Designing a minibinder against a NERD domain-containing protein

The target is a NERD domain-containing protein from Methanobacteriales, and the sequence used here may be just one domain of it.

Target sequence: MLRGYVIFNDVKLPTCRGNISHIVIGEDKIVIETKNYSGHYIIDGGTWYKVKGDEEIELYKDPGRQVKYNILRLKEFLRENGIRKRIWMEAIIVMINNNATIHKQPPDYTVLGAS

Starting binder, 94 residues: RRRIESARFLTRRDDDGDELVVFEAVSADGDTLVVSRRVSDTRPVFTVEVNGEPFELTLPVPPGTENPPQLAALVALILFIEAGDPDELRRALQ

Here is the predicted structure of the unmutated complex.
Amino acid sequence: MLRGYVIFNDVKLPTCRGNISHIVIGEDKIVIETKNYSGHYIIDGGTWYKVKGDEEIELYKDPGRQVKYNILRLKEFLRENGIRKRIWMEAIIVMINNNATIHKQPPDYTVLGAS
Amino acid sequence: RRRIESARFLTRRDDDGDELVVFEAVSADGDTLVVSRRVSDTRPVFTVEVNGEPFELTLPVPPGTENPPQLAALVALILFIEAGDPDELRRALQ
């Protein structure tokens, strides 16, 4: 049981097509958690590759870019609704299938394997 | 700044028998936040109670927005956490 945290599930912001699996409200930060990515990926810092057979194909549209977009939209939504203070936000991507190889964590979000 | 001890969504009936969507939060210091609206109401206006004293939150969202009560609760909770005292919170929500 986690005291001091409030979790909002399956949040769909008005300006976004996708949804945010979890928004976790803590004392001095907000954590955005996105999950349910399938396939086999290699993550090397800010660069994502999808493994197809013997090939590693660099992705242009990757989950990291999507989660950073979601942070920007959440900040915009909060500002539009009267939130005046800057709020520290962190993002986590959970790779449910354990099919991600992480060589180097991205600089501005965290990737976790499923457990 | 408030530390939240508990929070939940629930459905409640008012004295007229109408269903309300309700979000409740309690801080470690015992302050309370309640955000509610009738299920039948489609206007973007929610009742917000801080320590039992009611006021309004208007959440202008486009038509077709999913789950406006969830978004209202999110906004109200963040303001509740950030406000220094109840009067600051009331001013921020107006």

The site on the target combines hydrophobic strand residues (Val6, Phe8, Ile23 and Ile25), a helix carrying Phe77, Leu78 and Asn81, and neighboring loops. The binder meets it mainly with its first helix, helped by strands and loops. Each step makes one or more substitutions in the running best, initially the starting design. All structures and outcomes here are computed predictions, plausible but unverified by measurement.

Problem: How would Ala73 to Val and Leu77 to Tyr, both in the first helix, change the binder's engagement with the target?

Solution: Predicted engagement is about the same, so neither is kept. Val73 sits against target Phe8, as alanine does. Tyr77 retains target Val6 and Ile25 but trades Phe8 for a hydrogen bond to the Gly4 backbone, while binder Ile4 loses its own bond to that glycine. The gains and losses may cancel.

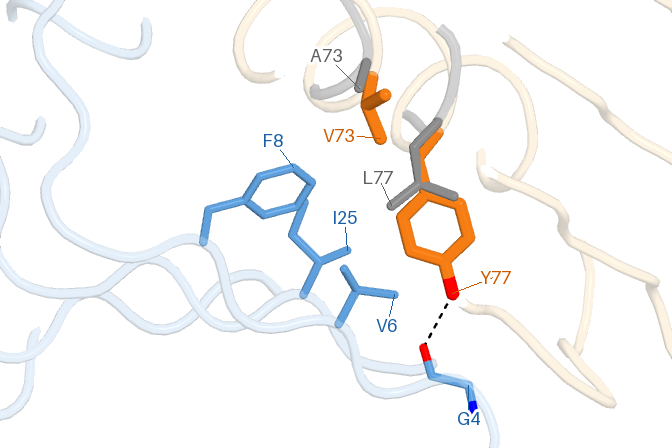
Leu77 to Tyr and Ala73 to Val, with old side chains gray, new ones orange, and target Gly4, Val6, Phe8 and Ile25 blue. These views use one predicted model apiece and draw its polar contacts as dashes; only those that persist from model to model count as bonds in the text.

Problem: Does Leu71 to Phe, in the binder's first helix, weaken binding?

Solution: Yes, predicted binding weakens, and leucine stays. Leucine touches target Pro14 and Phe77, and the ring keeps both while adding Leu13. The contacts alone do not explain the decline.

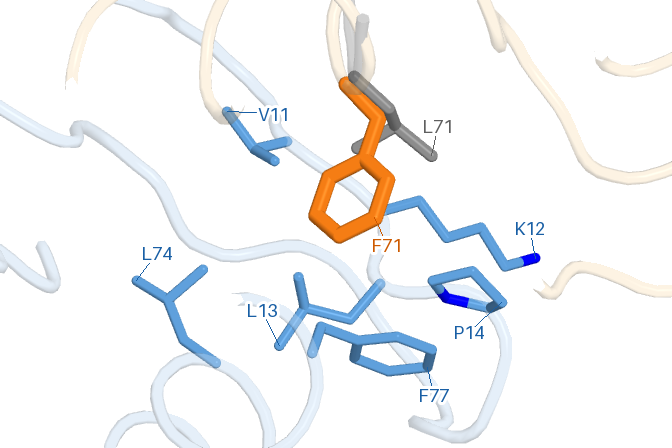
Leu71 to Phe beside target Leu13, Pro14 and Phe77.

Problem: What do the binder substitutions Arg1 to Lys and Leu71 to Thr do to the strength of the complex?

Solution: Nothing notable is predicted, and neither is adopted. Thr71 holds on to target Phe77 but lets go of Pro14. At the binder's tip, Arg1 only grazes target Glu27 and Asp28, and lysine finds no lasting partner.

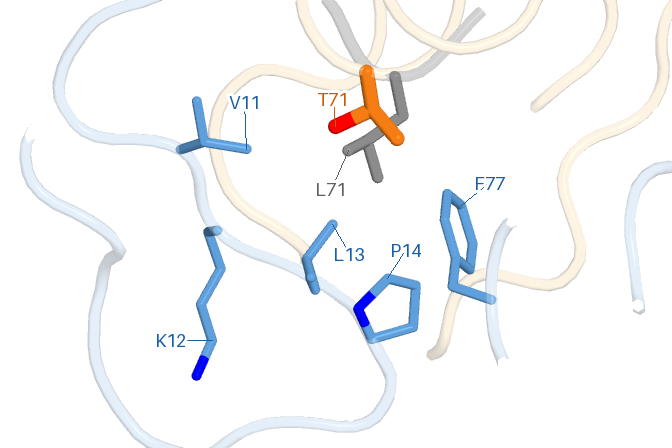
Leu71 to Thr near target Pro14 and Phe77.

Problem: Do Arg1 to Ala and Leu74 to Arg weaken or strengthen this binder's grip?

Solution: They greatly weaken the predicted grip and are discarded. Binder Leu74, in the first helix, nestles against target Phe8, Ile23 and Ile25. The variant cannot be placed reliably on the target, so its contacts are unknown. Forcing a charge into that hydrophobic patch is the likely cause, although the two substitutions are not tested apart.

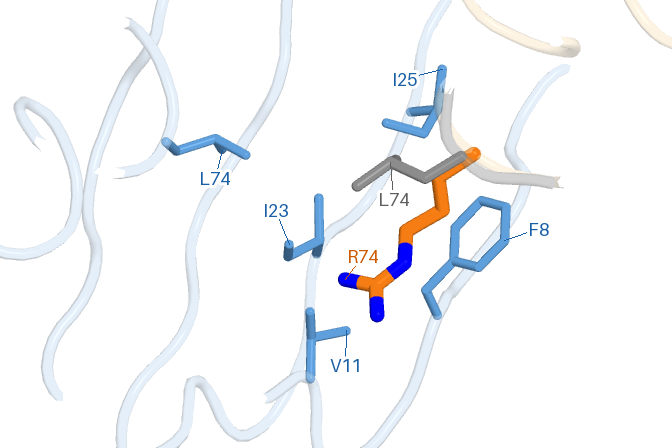
Leu74 to Arg, overlaid on the earlier design's pose, with target Phe8, Ile23 and Ile25.

Problem: True or false: Leu71 to Ile would boost the binder's affinity.

Solution: False; predicted affinity goes down, and leucine remains. Isoleucine keeps target Phe77 and exchanges Pro14 for Leu13. Threonine also branches near the backbone and loses Pro14, yet is tolerated, so neither feature clearly accounts for this result.

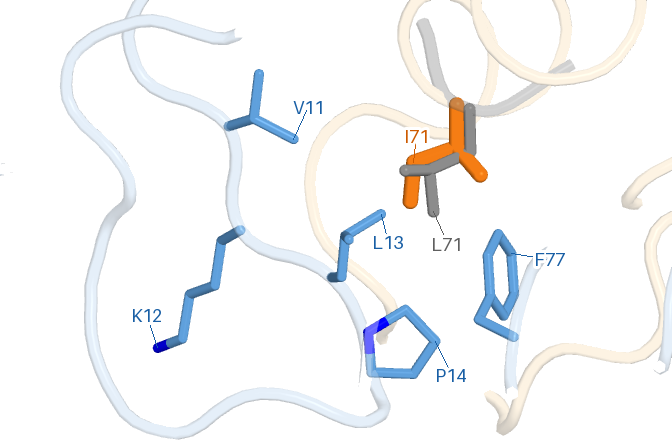
Leu71 to Ile with target Leu13, Pro14 and Phe77.

Problem: How would Leu74 to Val and Ile81 to His, both in the first helix, change the binder's engagement?

Solution: Modelled engagement hardly moves, and the running best stands. The shorter Val74 reaches target Phe8 but no longer Ile23 or Ile25. Where Ile81 only skims the surface, His81 hydrogen bonds to target Lys29 and the Gly26 backbone. These polar gains may offset the lost packing.

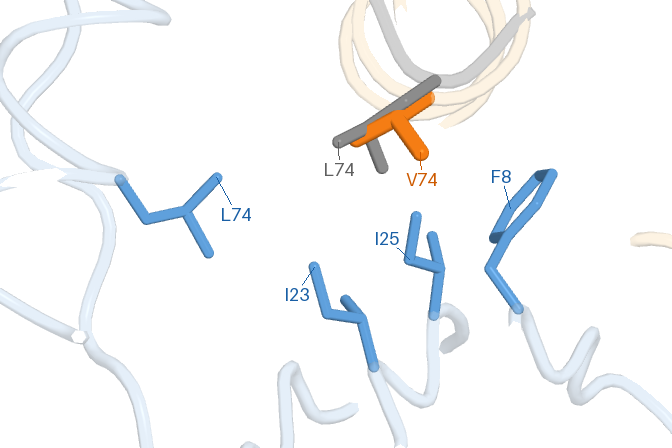
Leu74 to Val facing target Phe8, Ile23 and Ile25.

Problem: Does Leu79 to Tyr, in the binder's first helix, weaken binding?

Solution: No, predicted binding looks unaffected, and the substitution is left behind. Tyrosine preserves leucine's contact with target Ile83 and adds hydrogen bonds to the backbone of Asn81, Gly82 and Ile83. Such bonds may do little more than replace bonds to water.

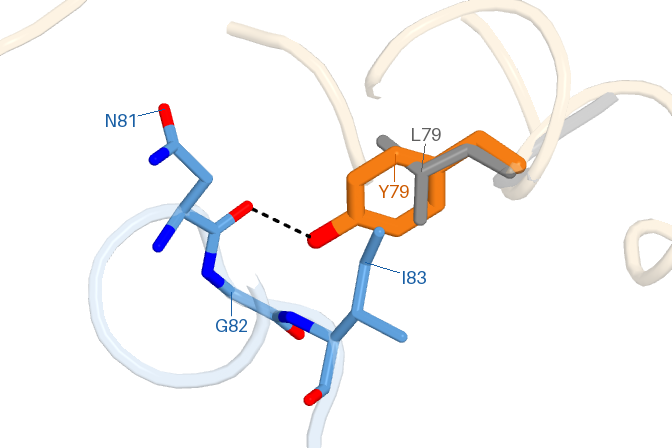
Leu79 to Tyr alongside target Asn81, Gly82 and Ile83.

Problem: What does Ala92 to Thr, in the binder's second helix, do to the strength of the complex?

Solution: Its computed strength is much the same, so alanine stays. Alanine has no consistent contact with the target, and threonine merely brushes target Gly82, probably too lightly to matter.

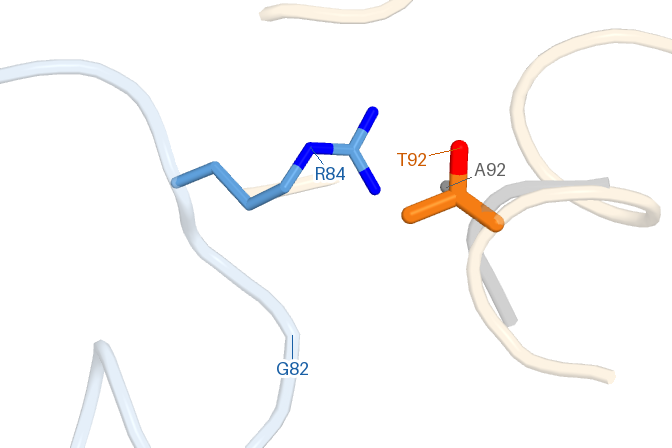
Ala92 to Thr near target Gly82 and Arg84.

Problem: Does Glu56 to Arg, in the binder's fifth strand, loosen or tighten its grip?

Solution: Neither; the predicted grip is essentially unchanged, and glutamate is retained. Neither side chain engages the target steadily, which probably explains why reversing the charge has so little effect.

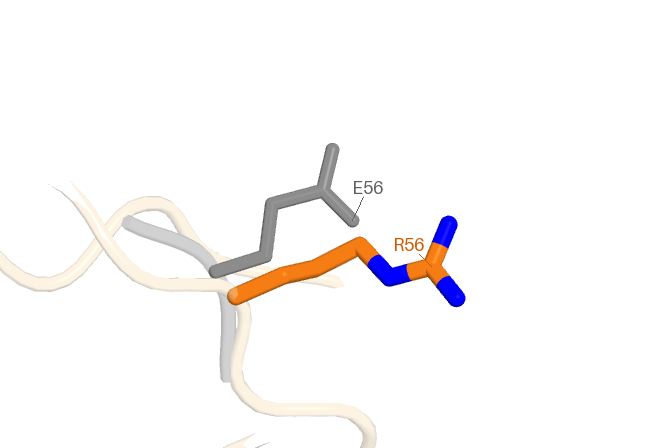
Glu56 to Arg, with no target residue close enough to draw.

Problem: True or false: Pro60 to Arg, in a binder loop, would boost affinity.

Solution: True, predicted affinity goes up, and this becomes the running best. Proline makes only glancing contact with target Asn81, whereas Arg60 hydrogen bonds to it through the binder backbone. Replacing proline frees a backbone NH and relaxes the loop, which may matter more than the new charge. The gain comes even though binder Ile4 loses its backbone bond to target Gly4, and binder Leu71 leaves target Pro14.

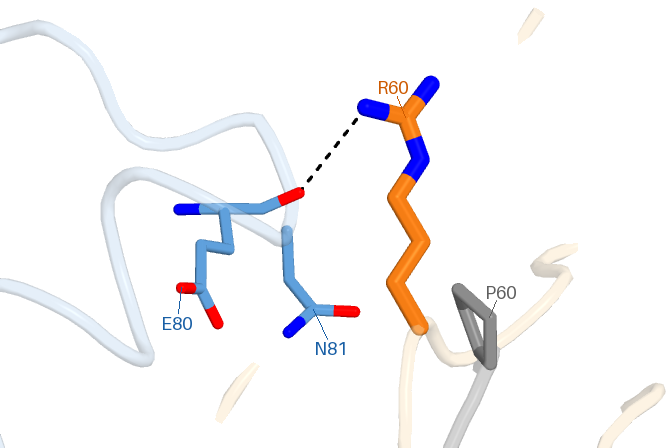
Pro60 to Arg beside target Glu80 and Asn81.

Problem: How would Arg60 to Leu and Leu71 to Val change the binder's engagement?

Solution: They sharply weaken predicted engagement and are dropped. Leu60 keeps the backbone bond to target Asn81, and Val71 still meets target Phe77, so those contacts offer no explanation. Elsewhere, binder Phe23 parts from target Val6, and binder Glu82 loses a backbone hydrogen bond to target Lys85.

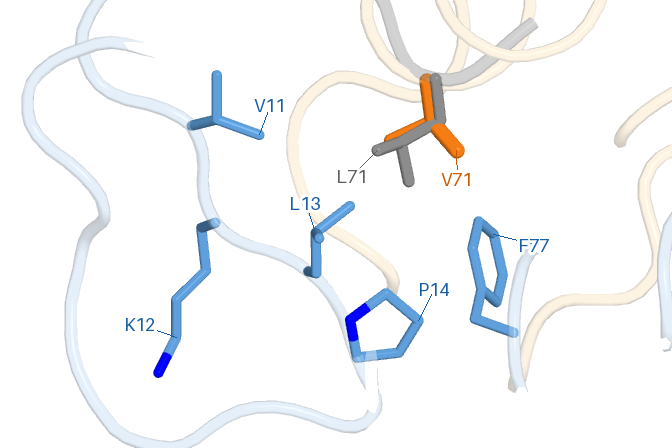
Leu71 to Val with target Leu13, Pro14 and Phe77.

Problem: Does Leu77 to Pro, in the binder's first helix, weaken binding?

Solution: Yes, predicted binding is far weaker, so leucine stays. Leucine covers target Val6, Phe8 and Ile25, while proline holds none of them. Binder Ala7 and Phe23 also lose contacts with this patch. Proline lacks the backbone NH that a helix relies on, so it probably distorts the helix as well as removing packing.

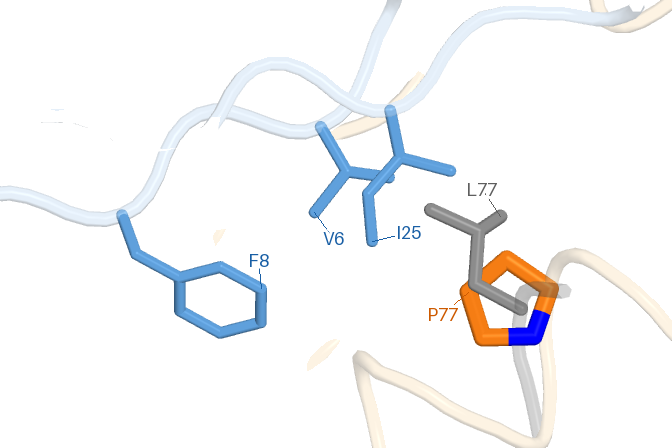
Leu77 to Pro opposite target Val6, Phe8 and Ile25.

Problem: What do the binder substitutions Leu71 to Val and Glu88 to Asp do to the strength of the complex?

Solution: Nothing notable in the prediction, and neither is carried forward. Val71 keeps target Phe77 and adds Leu13. In the second helix, the shorter Asp88 gives up glutamate's salt bridge to target Lys85. Valine's tolerance here hints that the earlier fall with Val71 involves losing Arg60, though neither pairing isolates that effect.

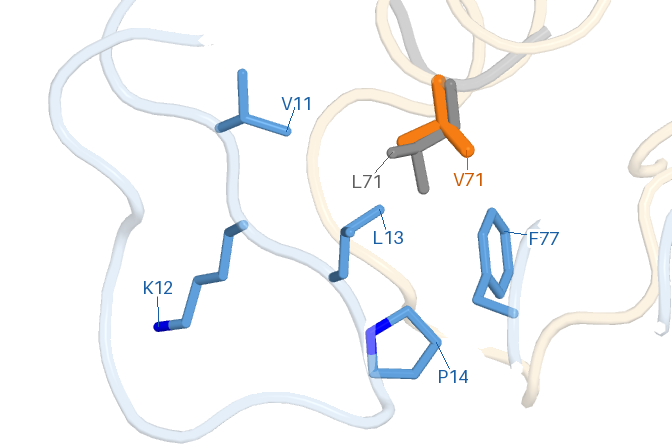
Leu71 to Val near target Leu13 and Phe77.

Problem: Does Gln70 to Arg, in the first helix, weaken or strengthen the binder's grip?

Solution: It weakens the modelled grip and is set aside. Glutamine bonds to the backbone of target Asn9 and rests against Val11. Arginine bonds to the backbones of both Asn9 and Asp10 but loses Val11, suggesting that glutamine's fit is worth more than an extra bond.

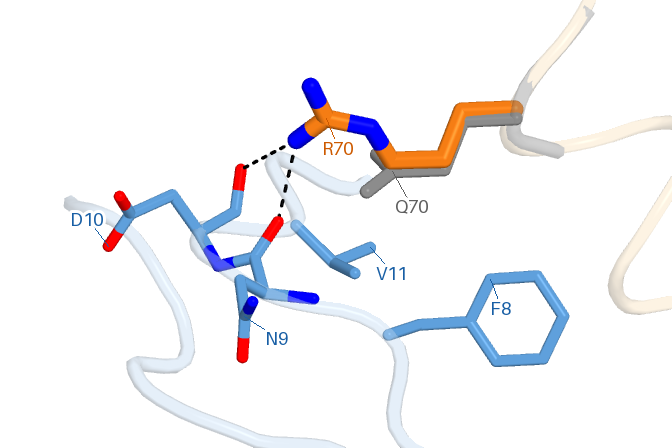
Gln70 to Arg beside target Asn9, Asp10 and Val11.

Problem: True or false: Ile4 to Leu with Ile81 to Val would boost the binder's affinity.

Solution: True, computed affinity rises, and both join Arg60 in the running best. In the binder's opening loop, position 4 shifts from target Val6 to Gly4. Val81 stays at the fringe, grazing target Ile25 and Gly26, with Lys29 in place of Glu27. These small shifts do not clearly explain the gain, and neither substitution can be credited alone.

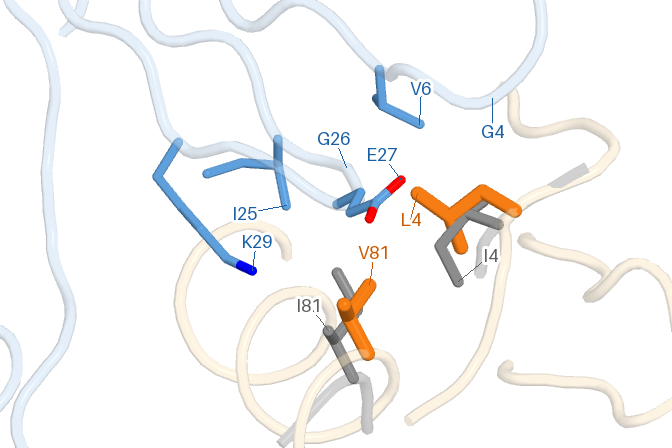
Ile4 to Leu and Ile81 to Val with target Gly4, Val6, Ile25, Gly26, Glu27 and Lys29.

Problem: How would Glu5 to Asp, in the first strand, change the binder's engagement?

Solution: Expected engagement stays level, and glutamate remains. In the starting design Glu5 forms a salt bridge with target Arg3, but in the running best it only brushes target Met1. Aspartate makes no stable contact, and there seems to be little to lose.

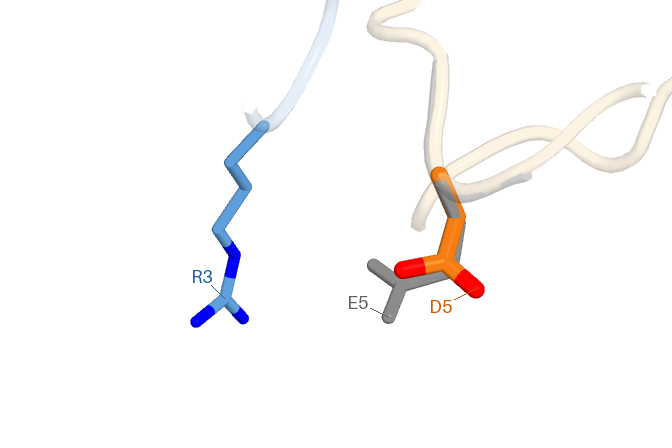
Glu5 to Asp near target Arg3.

Problem: Does Arg3 to Phe, in the binder's opening loop, weaken binding?

Solution: Yes, it is predicted to, and arginine stays. Arginine has no regular partner on the target, while phenylalanine lies against target Glu27. A hydrophobic ring may be poorly suited to this acidic edge.

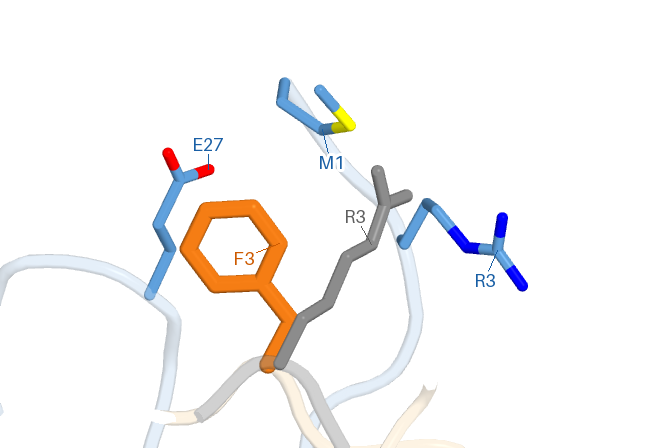
Binder Arg3 to Phe with target Met1, Arg3 and Glu27.

Problem: What do Leu74 to His and Leu77 to Ile, in the binder's first helix, do to the strength of the complex?

Solution: They greatly reduce its predicted strength and are rejected. Both positions keep their partners on the target's hydrophobic strands, and His74 also reaches the target's own Leu74. Burying polar histidine may be costly, in line with the arginine result, but Ile77 could contribute too.

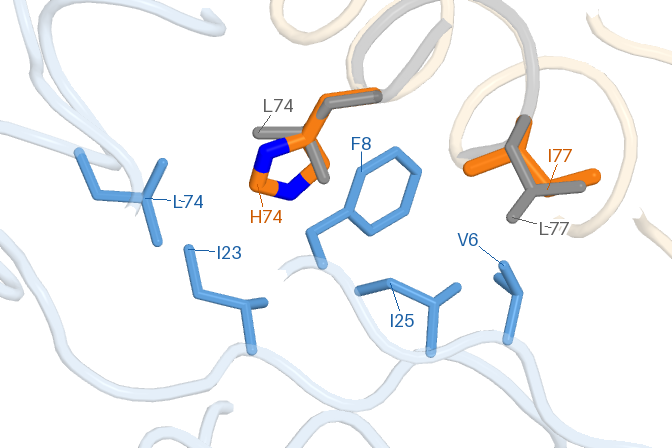
Leu74 to His and Leu77 to Ile facing target Val6, Phe8, Ile23, Ile25 and Leu74.

Problem: Do Glu66 to Ser and Leu71 to Ala loosen or tighten the binder's grip?

Solution: The predicted grip is much looser, so neither is kept. In a binder loop, Glu66 lies against target Lys12, which serine scarcely reaches. Ala71 still touches target Phe77, but offers far less surface than leucine. Shrinking either side chain, or both, could be responsible.

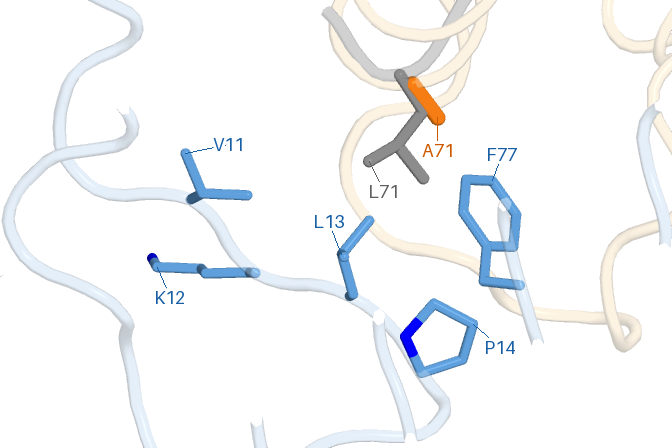
Leu71 to Ala near target Lys12, Pro14 and Phe77.

The best design overall carries Ile4 to Leu, Pro60 to Arg and Ile81 to Val. It is predicted to bind far better than the starting design, with a confidently modelled interface.

Final sequence: RRRLESARFLTRRDDDGDELVVFEAVSADGDTLVVSRRVSDTRPVFTVEVNGEPFELTLRVPPGTENPPQLAALVALILFVEAGDPDELRRALQ

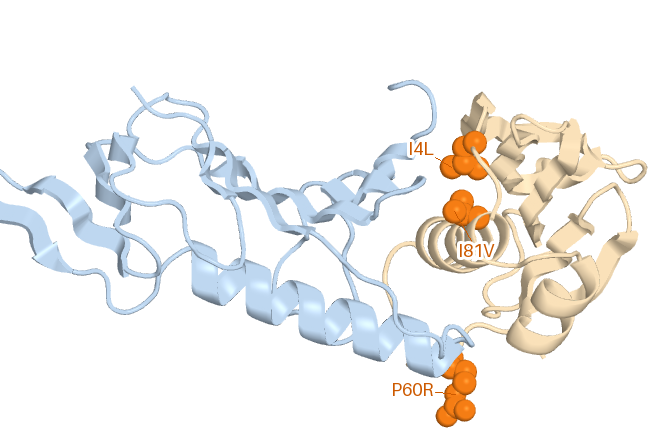
The whole final complex, with the target pale blue, the binder pale orange and the side chains that differ from the start as orange spheres.

The predictions favor a binder that lays a hydrophobic helix across this site. Binder Leu74 and Leu77 together cover target Val6, Phe8, Ile23 and Ile25, supported by binder Ala7, Phe9, Phe23 and Ala73. Binder Val75, Ile78 and Leu79 extend that surface toward target Phe77, Leu78 and Ile83. At binder position 71, nothing tried beats leucine: threonine and valine can be tolerated in paired substitutions, while phenylalanine and isoleucine each do worse.

Around this core, the predictions favor glutamine at binder position 70, against target Asn9 and Val11, and arginine at 60, with its backbone bonded to target Asn81. They also favor binder Leu4 and Val81 as a pair. The best design retains Glu66 beside target Lys12, and Glu82 in a salt bridge with target Lys29.

They argue against proline at binder position 77, phenylalanine at 3 and, on the evidence of paired substitutions, charged or polar residues at 74 or shrinking 66 and 71 together. Extra contacts at the rim often bring no predicted benefit, so the safer course is to preserve the hydrophobic core and judge each addition by how well its chemistry fits.